A tryptophan on a helix sat at the middle of this site, with nonpolar and charged side chains around it and a strand running nearby. The target was a polymerase beta nucleotidyltransferase domain-containing protein from Burkholderiales, and the binder was a nanobody. All the structures and binding outcomes described here were computed, not measured.

Target sequence: MRKTSGVADVLTTALTPLEKQIAVAFIFGSVAQGRESATSDIDVMLIGSLGFDDAVRHLWPLQPSLSREINPQVFSCEQFAARVDEPFFRDVLGKPKLFLIGGNDELAELVGGEP

Starting nanobody: QVQLVESGGGLVQPGGSLRLSCAASGFESLGLDPYRMGWFRQAPGQGLEAVAAIFVESGSAYYADSVKGRFTISRDNSKNTLYLQMNSLRAEDTAVYYCAALARSRSNPYRFSTYWGQGTLVTVSS

A model of the two together, with the target as the first chain:
């Protein structure tokens, strides 16, 4: 288990204004896999009723303080569920995740309860 | 390669005005679509802070509280140039101002990257 609690805390705090619009949020990619370096990109999945502009508005300004790129991916619950068989989504779902909002139960519910 | 070149910095008295420009190039040849552009600043001994930003498509603007009503961000799509009109300048506005652009890759639409300029110094003498 790699130490990533500082980044997760910063992101969770920044997402507070959007929390009612977010069903599930998690870090994925190299940070979630514990392979991060000081310059690793932070890949963030955001699933809910929020828009991509909302995510960028709150997350992009954090990049200087974190010294990292933040790559948000934003989908509605319906969009995510409809696309889970695509290569990108299968890759994300099959690898470690660091949850910011919700957890594995909530994610499984979004994909139709058939994890 | 992406280049962001700032200009328009300089020395100005409190209450004065400056207009910063940022000429952007290299996005099209690299298959990149600018999504958001903005200005960040770094005062001596301080970290970078966001000053103003604009979404390329909608033109929706953000301003830090410390600059609202005094600064105006705008963009010329035909020249791919970002501007920051700074009015009623104060000593605390003294900083190096950086242009930044968030761009999406056309070949990997799940990938965004931020590009930075080299900065232009604004000094407001008290």
């Amino acid at each position: 288990m790699r130490k990533t609690s500082g980044v997760a805390d910063v992101l969770t705090t920044a997402l507070t204004p959007l929390e009612k619009q977010i069903a599930v949020a998690f870090i994925f990619g190299s940070v979630a896999q514990g392979r991060e370096s000081a310059t690793s990109d932070i890949d963030v999945m955001l699933i809910g009723s929020l828009g991509f502009d909302d995510a960028v508005r709150h997350l992009w300004p954090l990049q200087p303080s974190l010294s990292r790129e933040i790559n948000p991916q934003v989908f509605s619950c319906e969009q995510f569920a409809a696309r889970v068989d695509e290569p990108f989504f299968r890759d994300v779902l099959g690898k470690p995740k660091l949850f910011l909002i919700g957890g594995n139960d909530e994610l499984a519910e979004l994909v139709g309860g058939e994890p | 390669q992406v280049q962001l070149v700032e200009s328009g910095g300089g020395l100005v008295q409190p209450g004065g005005s400056l207009r910063l420009s940022c000429a952007a190039s290299g996005f099209e040849s690299l298959g990149l679509d600018p999504y958001r552009m903005g200005w960040f600043r770094q005062a001596p001994g301080q970290g970078l802070e966001a000053v103003a930003a604009i979404f390329v498509e909608s033109g929706s603007a953000y301003y830090a509280d410390s600059v609202k009503g005094r600064f105006t961000i705008s963009r010329d799509n035909s020249k791919n140039t970002l501007y920051l009109q700074m009015n009623s300048l104060r000593a605390e506005d003294t900083a190096v101002y950086y242009c930044a652009a968030l761009a999406r890759s056309r070949s990997n639409p799940y990938r965004f990257s931020t590009y930075w300029g080299q900065g232009t110094l604004v000094t407001v003498s008290s």

Residues are numbered sequentially along each chain, without an antibody scheme. In the starting model the target's tryptophan, Trp60, was surrounded by the nanobody's Arg36, Phe40, Ala100, Leu102 and Thr114, while CDR3 made backbone hydrogen bonds to the target's strand at Asn71 and Gln73. Each mutant was made from the best design so far, the parent.

Y62N replaced a CDR2 tyrosine that had no steady contact with the target. The prediction classed the swap as affinity-enhancing. The asparagine lay against the target's Arg57 and hydrogen-bonded to it, although the binder's Tyr110 lost contact with target Phe75. A short amide was probably better placed than a long phenol to meet the arginine. This mutant became the parent.

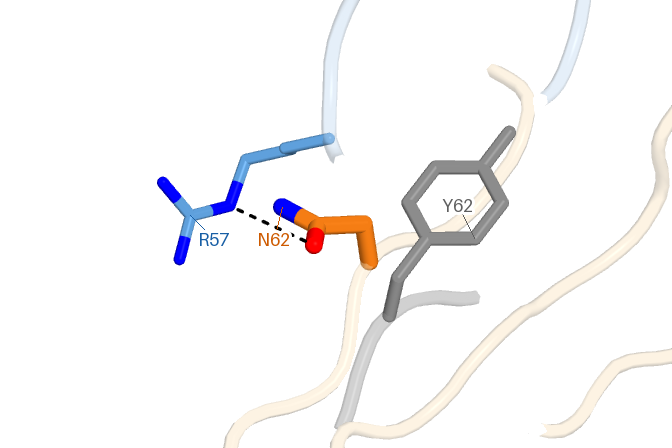
Y62N beside the target's Arg57, with the old side chain in gray, the new one in orange and the target in blue. The close-ups each come from a single predicted structure, whose polar contacts are dashed; the description keeps to bonds found in a majority of the models.

L102P put a proline into CDR3, where the leucine had rested on the target's Trp60. The mutant was predicted to bind far more weakly than the parent and was dropped. No reliable pose emerged, so its contacts could not be read. Proline offers less nonpolar reach than leucine and constrains the backbone, and either could have unsettled the loop over the tryptophan.

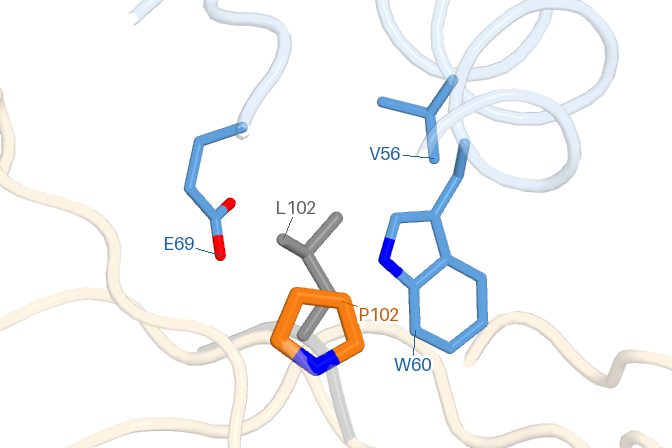
L102P laid onto the parent's pose, with target Val56, Trp60 and Glu69.

R104W changed a CDR3 arginine that only grazed the target's Phe52. With this swap, modelled binding was greatly reduced, and the parent stayed. The nanobody could no longer be placed with confidence. So slight an original contact does not explain the loss, though a bulky indole may have disturbed the shape of the loop.

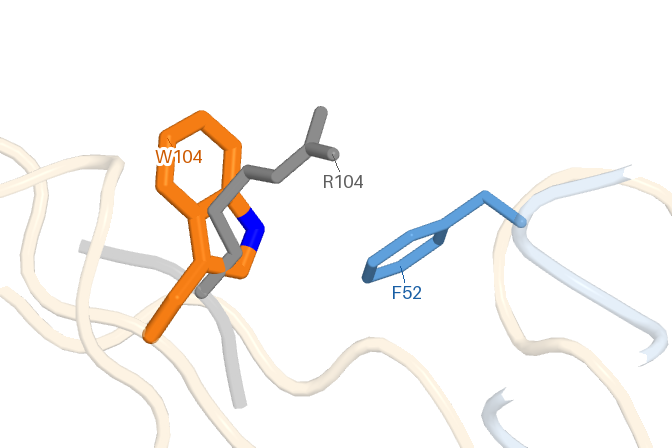
R104W next to the target's Phe52.

Y110Q exchanged the CDR3 tyrosine lying against the target's Gln73 for glutamine. The parent was expected to remain the better binder by a wide margin. The mutant had no dependable pose, and I suspect that a flexible amide could not replace the broad, flat surface of the ring.

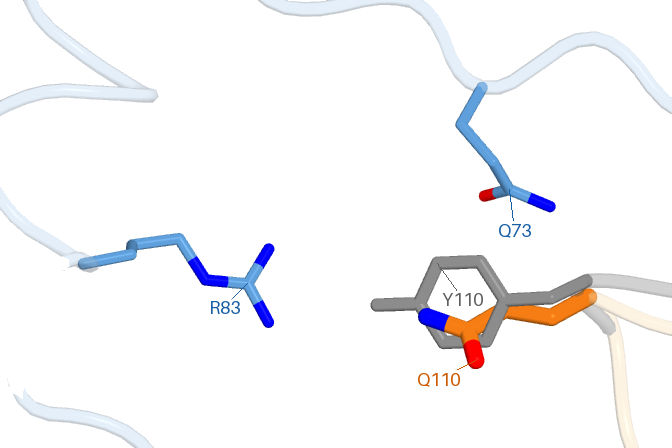
Y110Q superimposed on the parent's pose, with target Gln73 and Arg83.

Y35R altered CDR1, where the tyrosine covered the target's Phe52 and Val56 and hydrogen-bonded to its Asp53. The swap was expected to weaken the complex severely and was not kept. One might have pictured an arginine pairing with that aspartate, but no convincing complex formed. Placing a charge against the two nonpolar side chains was probably too costly.

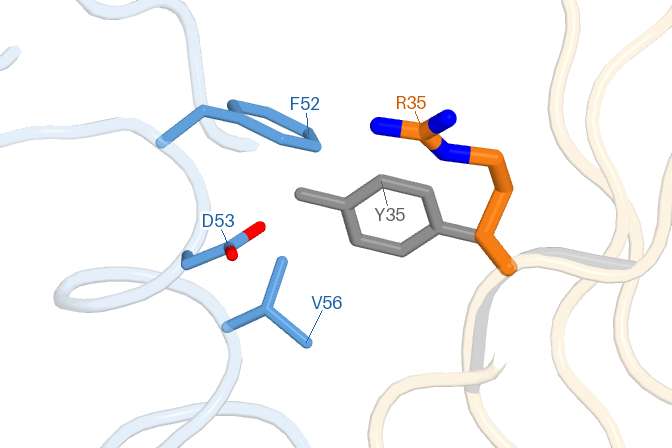
Y35R laid onto the parent's pose, with target Phe52, Asp53 and Val56.

F112I replaced the CDR3 phenylalanine that leaned on the target's Phe52. It made predicted binding much weaker, so the phenylalanine stayed. The mutant's position on the target was uncertain. Isoleucine is also hydrophobic, which suggests that the flat aromatic shape mattered, or that branching close to the backbone suited this part of the loop poorly.

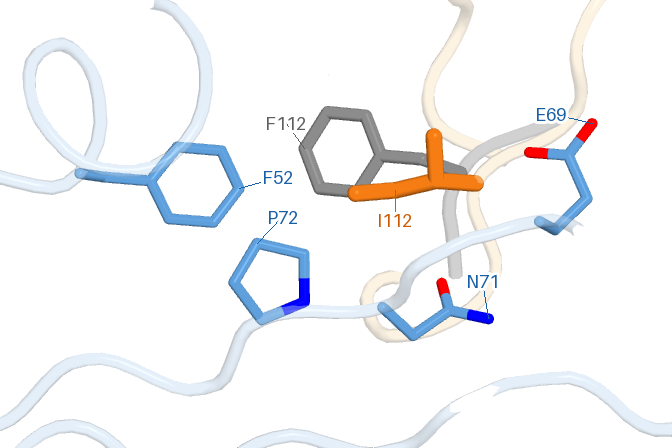
F112I overlaid on the parent's pose, with target Phe52, Glu69, Asn71 and Pro72.

Y35L put leucine in place of the CDR1 tyrosine that touched the target's Phe52 and Val56 and bonded to its Asp53. This swap came out of the calculation as affinity-enhancing. Leucine kept only the contact with Phe52. Elsewhere, binder Phe112 gained packing against target Pro72, and binder Thr114 lost a hydrogen bond to target Glu69. Taken with the arginine result, this suggested that position 35 needed a nonpolar surface more than a hydrogen bond, and the smaller side chain may have let CDR3 settle differently. The new parent carried Y35L/Y62N.

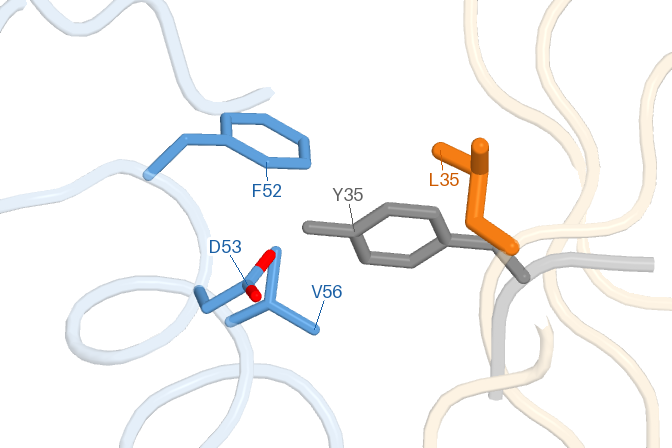
Y35L with the target's Phe52, Asp53 and Val56.

Y110F removed the hydroxyl from the binder's Tyr110, which in this parent lay against the target's Gln73 and Phe88, hydrogen-bonded to its Arg83 and made a backbone hydrogen bond to Gln73. The mutant was predicted to bind about on par with the parent, which was retained. Phenylalanine kept the packing and the backbone bond, lost the bond to Arg83 and picked up target Phe89. Either the hydroxyl contributed little or the extra packing made up for it.

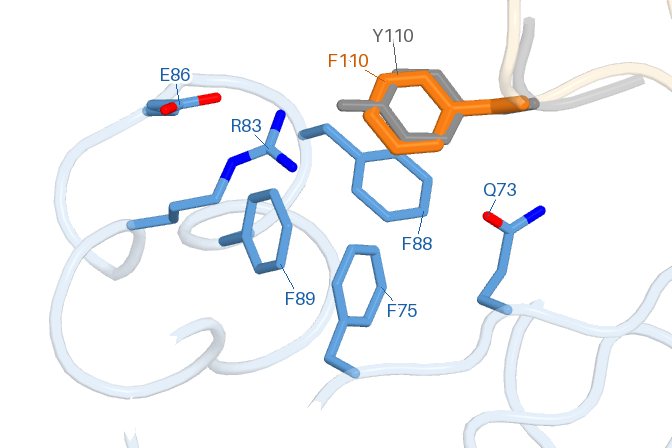
Y110F among the target's Gln73, Phe75, Arg83, Glu86, Phe88 and Phe89.

R111G took the side chain off a CDR3 arginine that formed a salt bridge with the target's Asp43. With glycine there, computed binding fell sharply, and the mutant was set aside. The glycine made no lasting contact with the target. Losing the charge pair was the likeliest cause, perhaps compounded by a more flexible backbone.

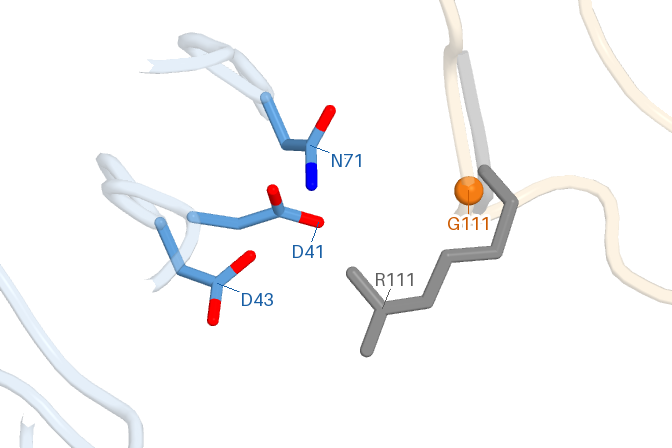
R111G near the target's Asp41, Asp43 and Asn71.

A53L enlarged a CDR2 alanine that just brushed the target's Trp60. In the prediction, the parent remained by far the better binder. The mutant found no well-defined placement. The alanine's light contact might have suggested room to fill, but the space beside the tryptophan was probably too tight for leucine.

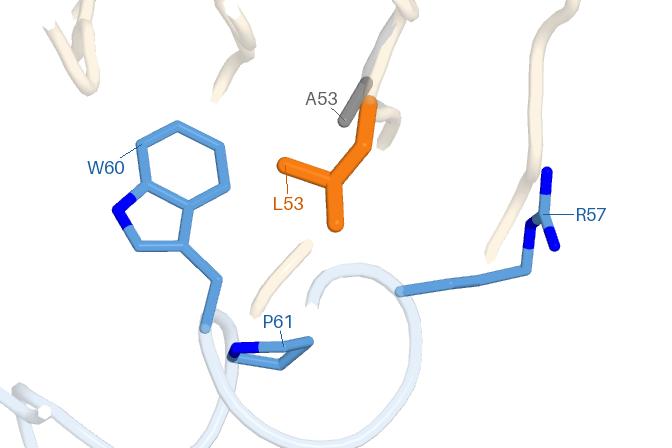
A53L laid onto the parent's pose, with target Arg57, Trp60 and Pro61.

N62Y restored the original CDR2 tyrosine in place of the asparagine that touched and hydrogen-bonded to the target's Arg57. The reversion was expected to weaken the complex greatly. Tyrosine made only glancing contact with the arginine, and although binder Thr114 regained its hydrogen bond to target Glu69, that evidently did not compensate. The result supported the value of the asparagine's pairing with Arg57, and the parent kept it.

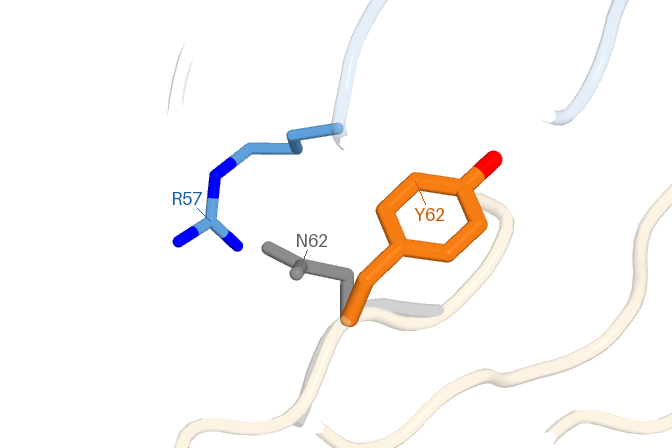
N62Y beside the target's Arg57.

Y110Q, made this time on the Y35L/Y62N parent, replaced the CDR3 tyrosine engaging the target's Gln73, Arg83 and Phe88. It made predicted binding far weaker, and the mutant was dropped. No reliable pose emerged, which again suggested a need for the ring.

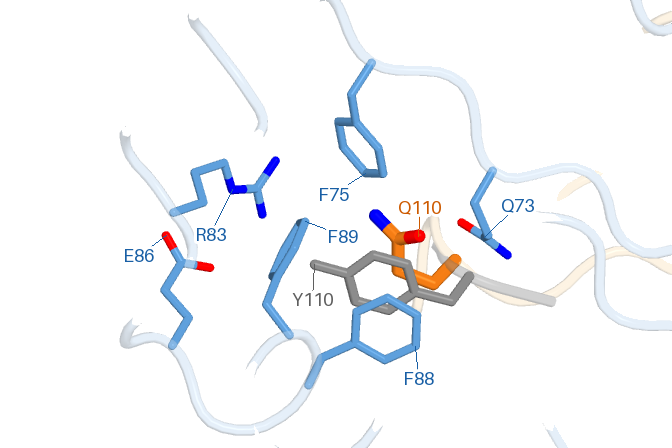
Y110Q laid onto the parent's pose, with target Gln73, Arg83, Phe88 and their neighbours.

A100K introduced a long, charged side chain into CDR3, where alanine sat against the target's Trp60. The swap was computed to be roughly affinity-neutral and was not carried forward. Lysine still touched Trp60 and formed a salt bridge with target Glu69. The binder's Ala53 gained packing against Trp60, and its Tyr110 reached target Phe75 and hydrogen-bonded to target Glu86. Against that, binder Phe40 left target Pro61, binder Phe112 lost its backbone bond to target Asn71, and binder Thr114 lost its hydrogen bond to Trp60. The gains and losses apparently cancelled.

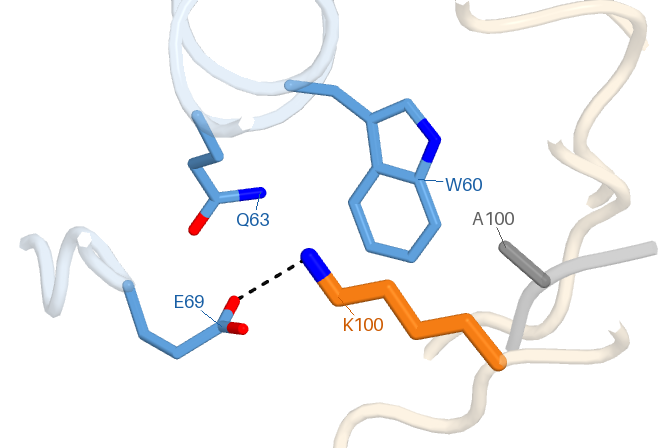
A100K with the target's Trp60, Gln63 and Glu69.

L102F put an aromatic ring where the CDR3 leucine touched the target's Val56 and Trp60. The mutant was predicted to bind more strongly than the parent. Phenylalanine kept both contacts and also reached target Pro72, so the larger side chain probably filled the space between helix and strand more completely. The parent became Y35L/Y62N/L102F.

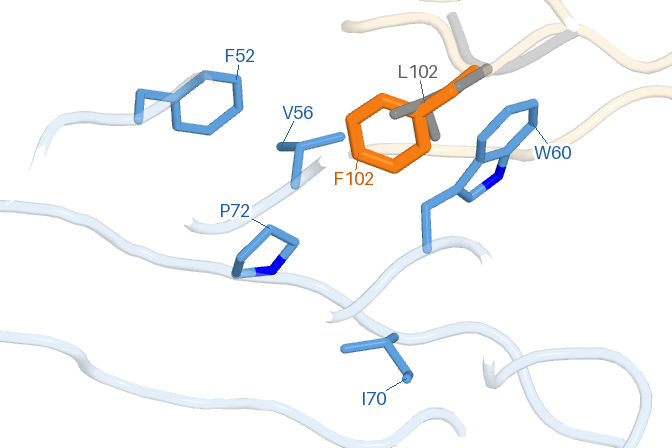
L102F among the target's Phe52, Val56, Trp60, Ile70 and Pro72.

Y110F was then made on this parent, whose tyrosine still engaged the target's Gln73, Arg83 and Phe88. With the swap applied, predicted binding was about maintained, and the tyrosine stayed. Phenylalanine again traded the Arg83 hydrogen bond for contact with target Phe89, consistent with the ring doing most of the work.

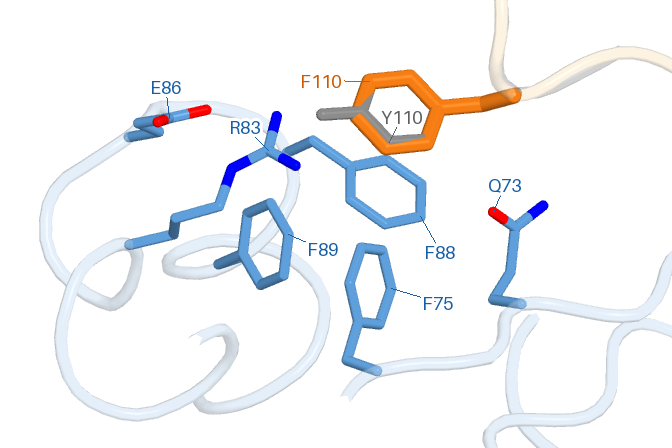
Y110F with the target's Gln73, Phe75, Arg83, Glu86, Phe88 and Phe89.

F102R put arginine in place of the CDR3 ring lying against the target's Val56, Trp60 and Pro72. The parent was expected to stay much the better binder. No trustworthy pose was found, presumably because this nonpolar hollow could not accommodate a buried charge.

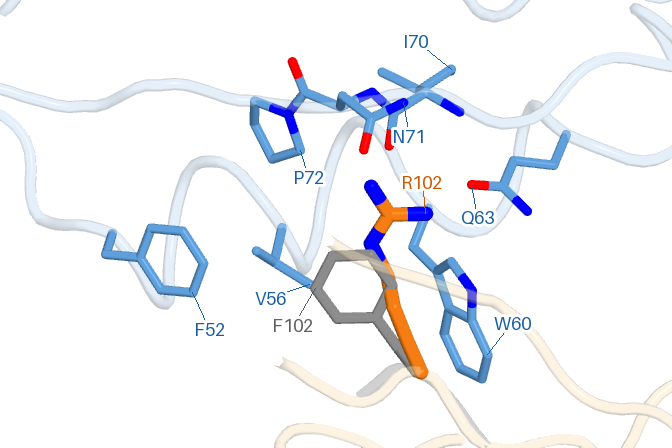
F102R overlaid on the parent's pose, with target Val56, Trp60, Pro72 and their neighbours.

Y110N substituted a short amide for the CDR3 tyrosine contacting the target's Gln73, Arg83 and Phe88. The swap was expected to weaken the complex drastically and was discarded. Like glutamine, asparagine left the pose undetermined, probably because hydrogen-bonding ability was no substitute for aromatic packing.

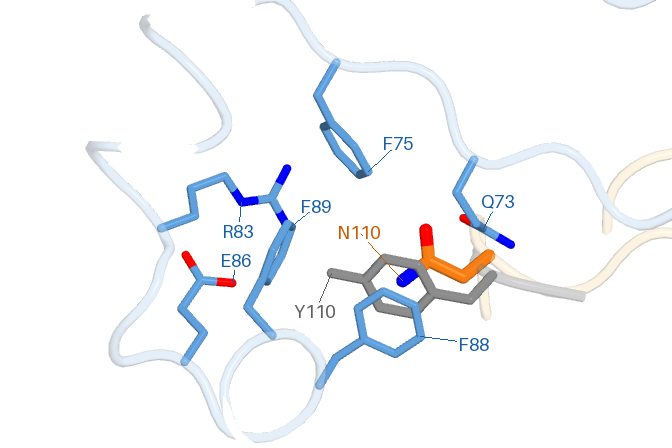
Y110N laid onto the parent's pose, with target Gln73, Arg83, Phe88 and their neighbours.

A100V added two methyl groups to the CDR3 alanine resting on the target's Trp60. It made modelled binding far weaker, and the parent stood. Valine still touched the tryptophan, but binder Thr114 lost both its packing and its hydrogen bond there. Since lysine had been tolerated, albeit in an earlier parent, the trouble was probably rigid bulk close to the backbone with no new salt bridge to offset it.

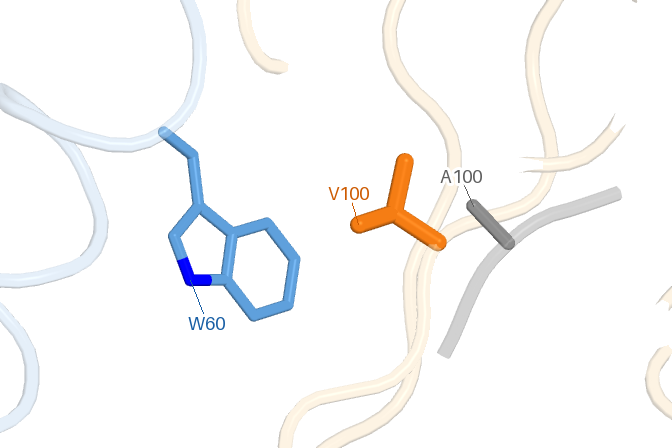
A100V against the target's Trp60.

The best design overall was Y35L/Y62N/L102F, which had a confidently modelled interface and was predicted to bind far better than the starting nanobody.

Final nanobody: QVQLVESGGGLVQPGGSLRLSCAASGFESLGLDPLRMGWFRQAPGQGLEAVAAIFVESGSANYADSVKGRFTISRDNSKNTLYLQMNSLRAEDTAVYYCAAFARSRSNPYRFSTYWGQGTLVTVSS

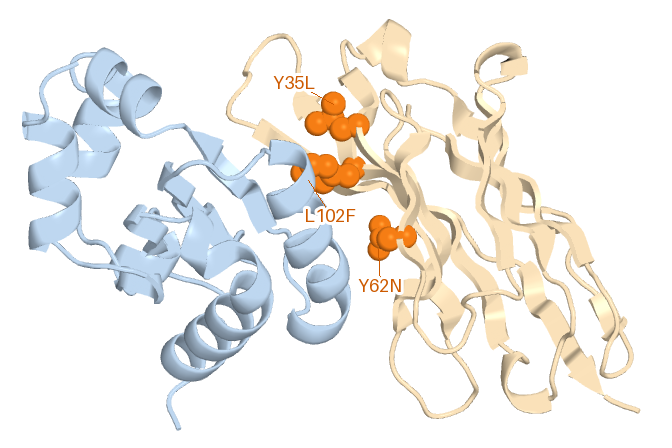
The whole final complex, with the target in pale blue, the binder in pale orange and the side chains that differ from the start as orange spheres.

The predictions favored a binder that covered the target's Phe52, Val56, Trp60 and Pro72 with well-fitted nonpolar side chains: leucine at binder position 35 and phenylalanine at 102 and 112. They also favored an aromatic ring, tyrosine or phenylalanine, at binder position 110 against target Gln73 and Phe88. The preferred polar partners were the binder's Asn62 beside target Arg57 and its Arg111 facing target Asp41 and Asp43. Alanine suited binder positions 53 and 100, next to the tryptophan, although lysine was tolerated at 100. The binder changes to avoid, by these predictions, were arginine at 35 or 102, proline at 102, leucine at 53, valine at 100, tryptophan at 104, isoleucine at 112, an amide at 110, a return to tyrosine at 62 and loss of the side chain at 111.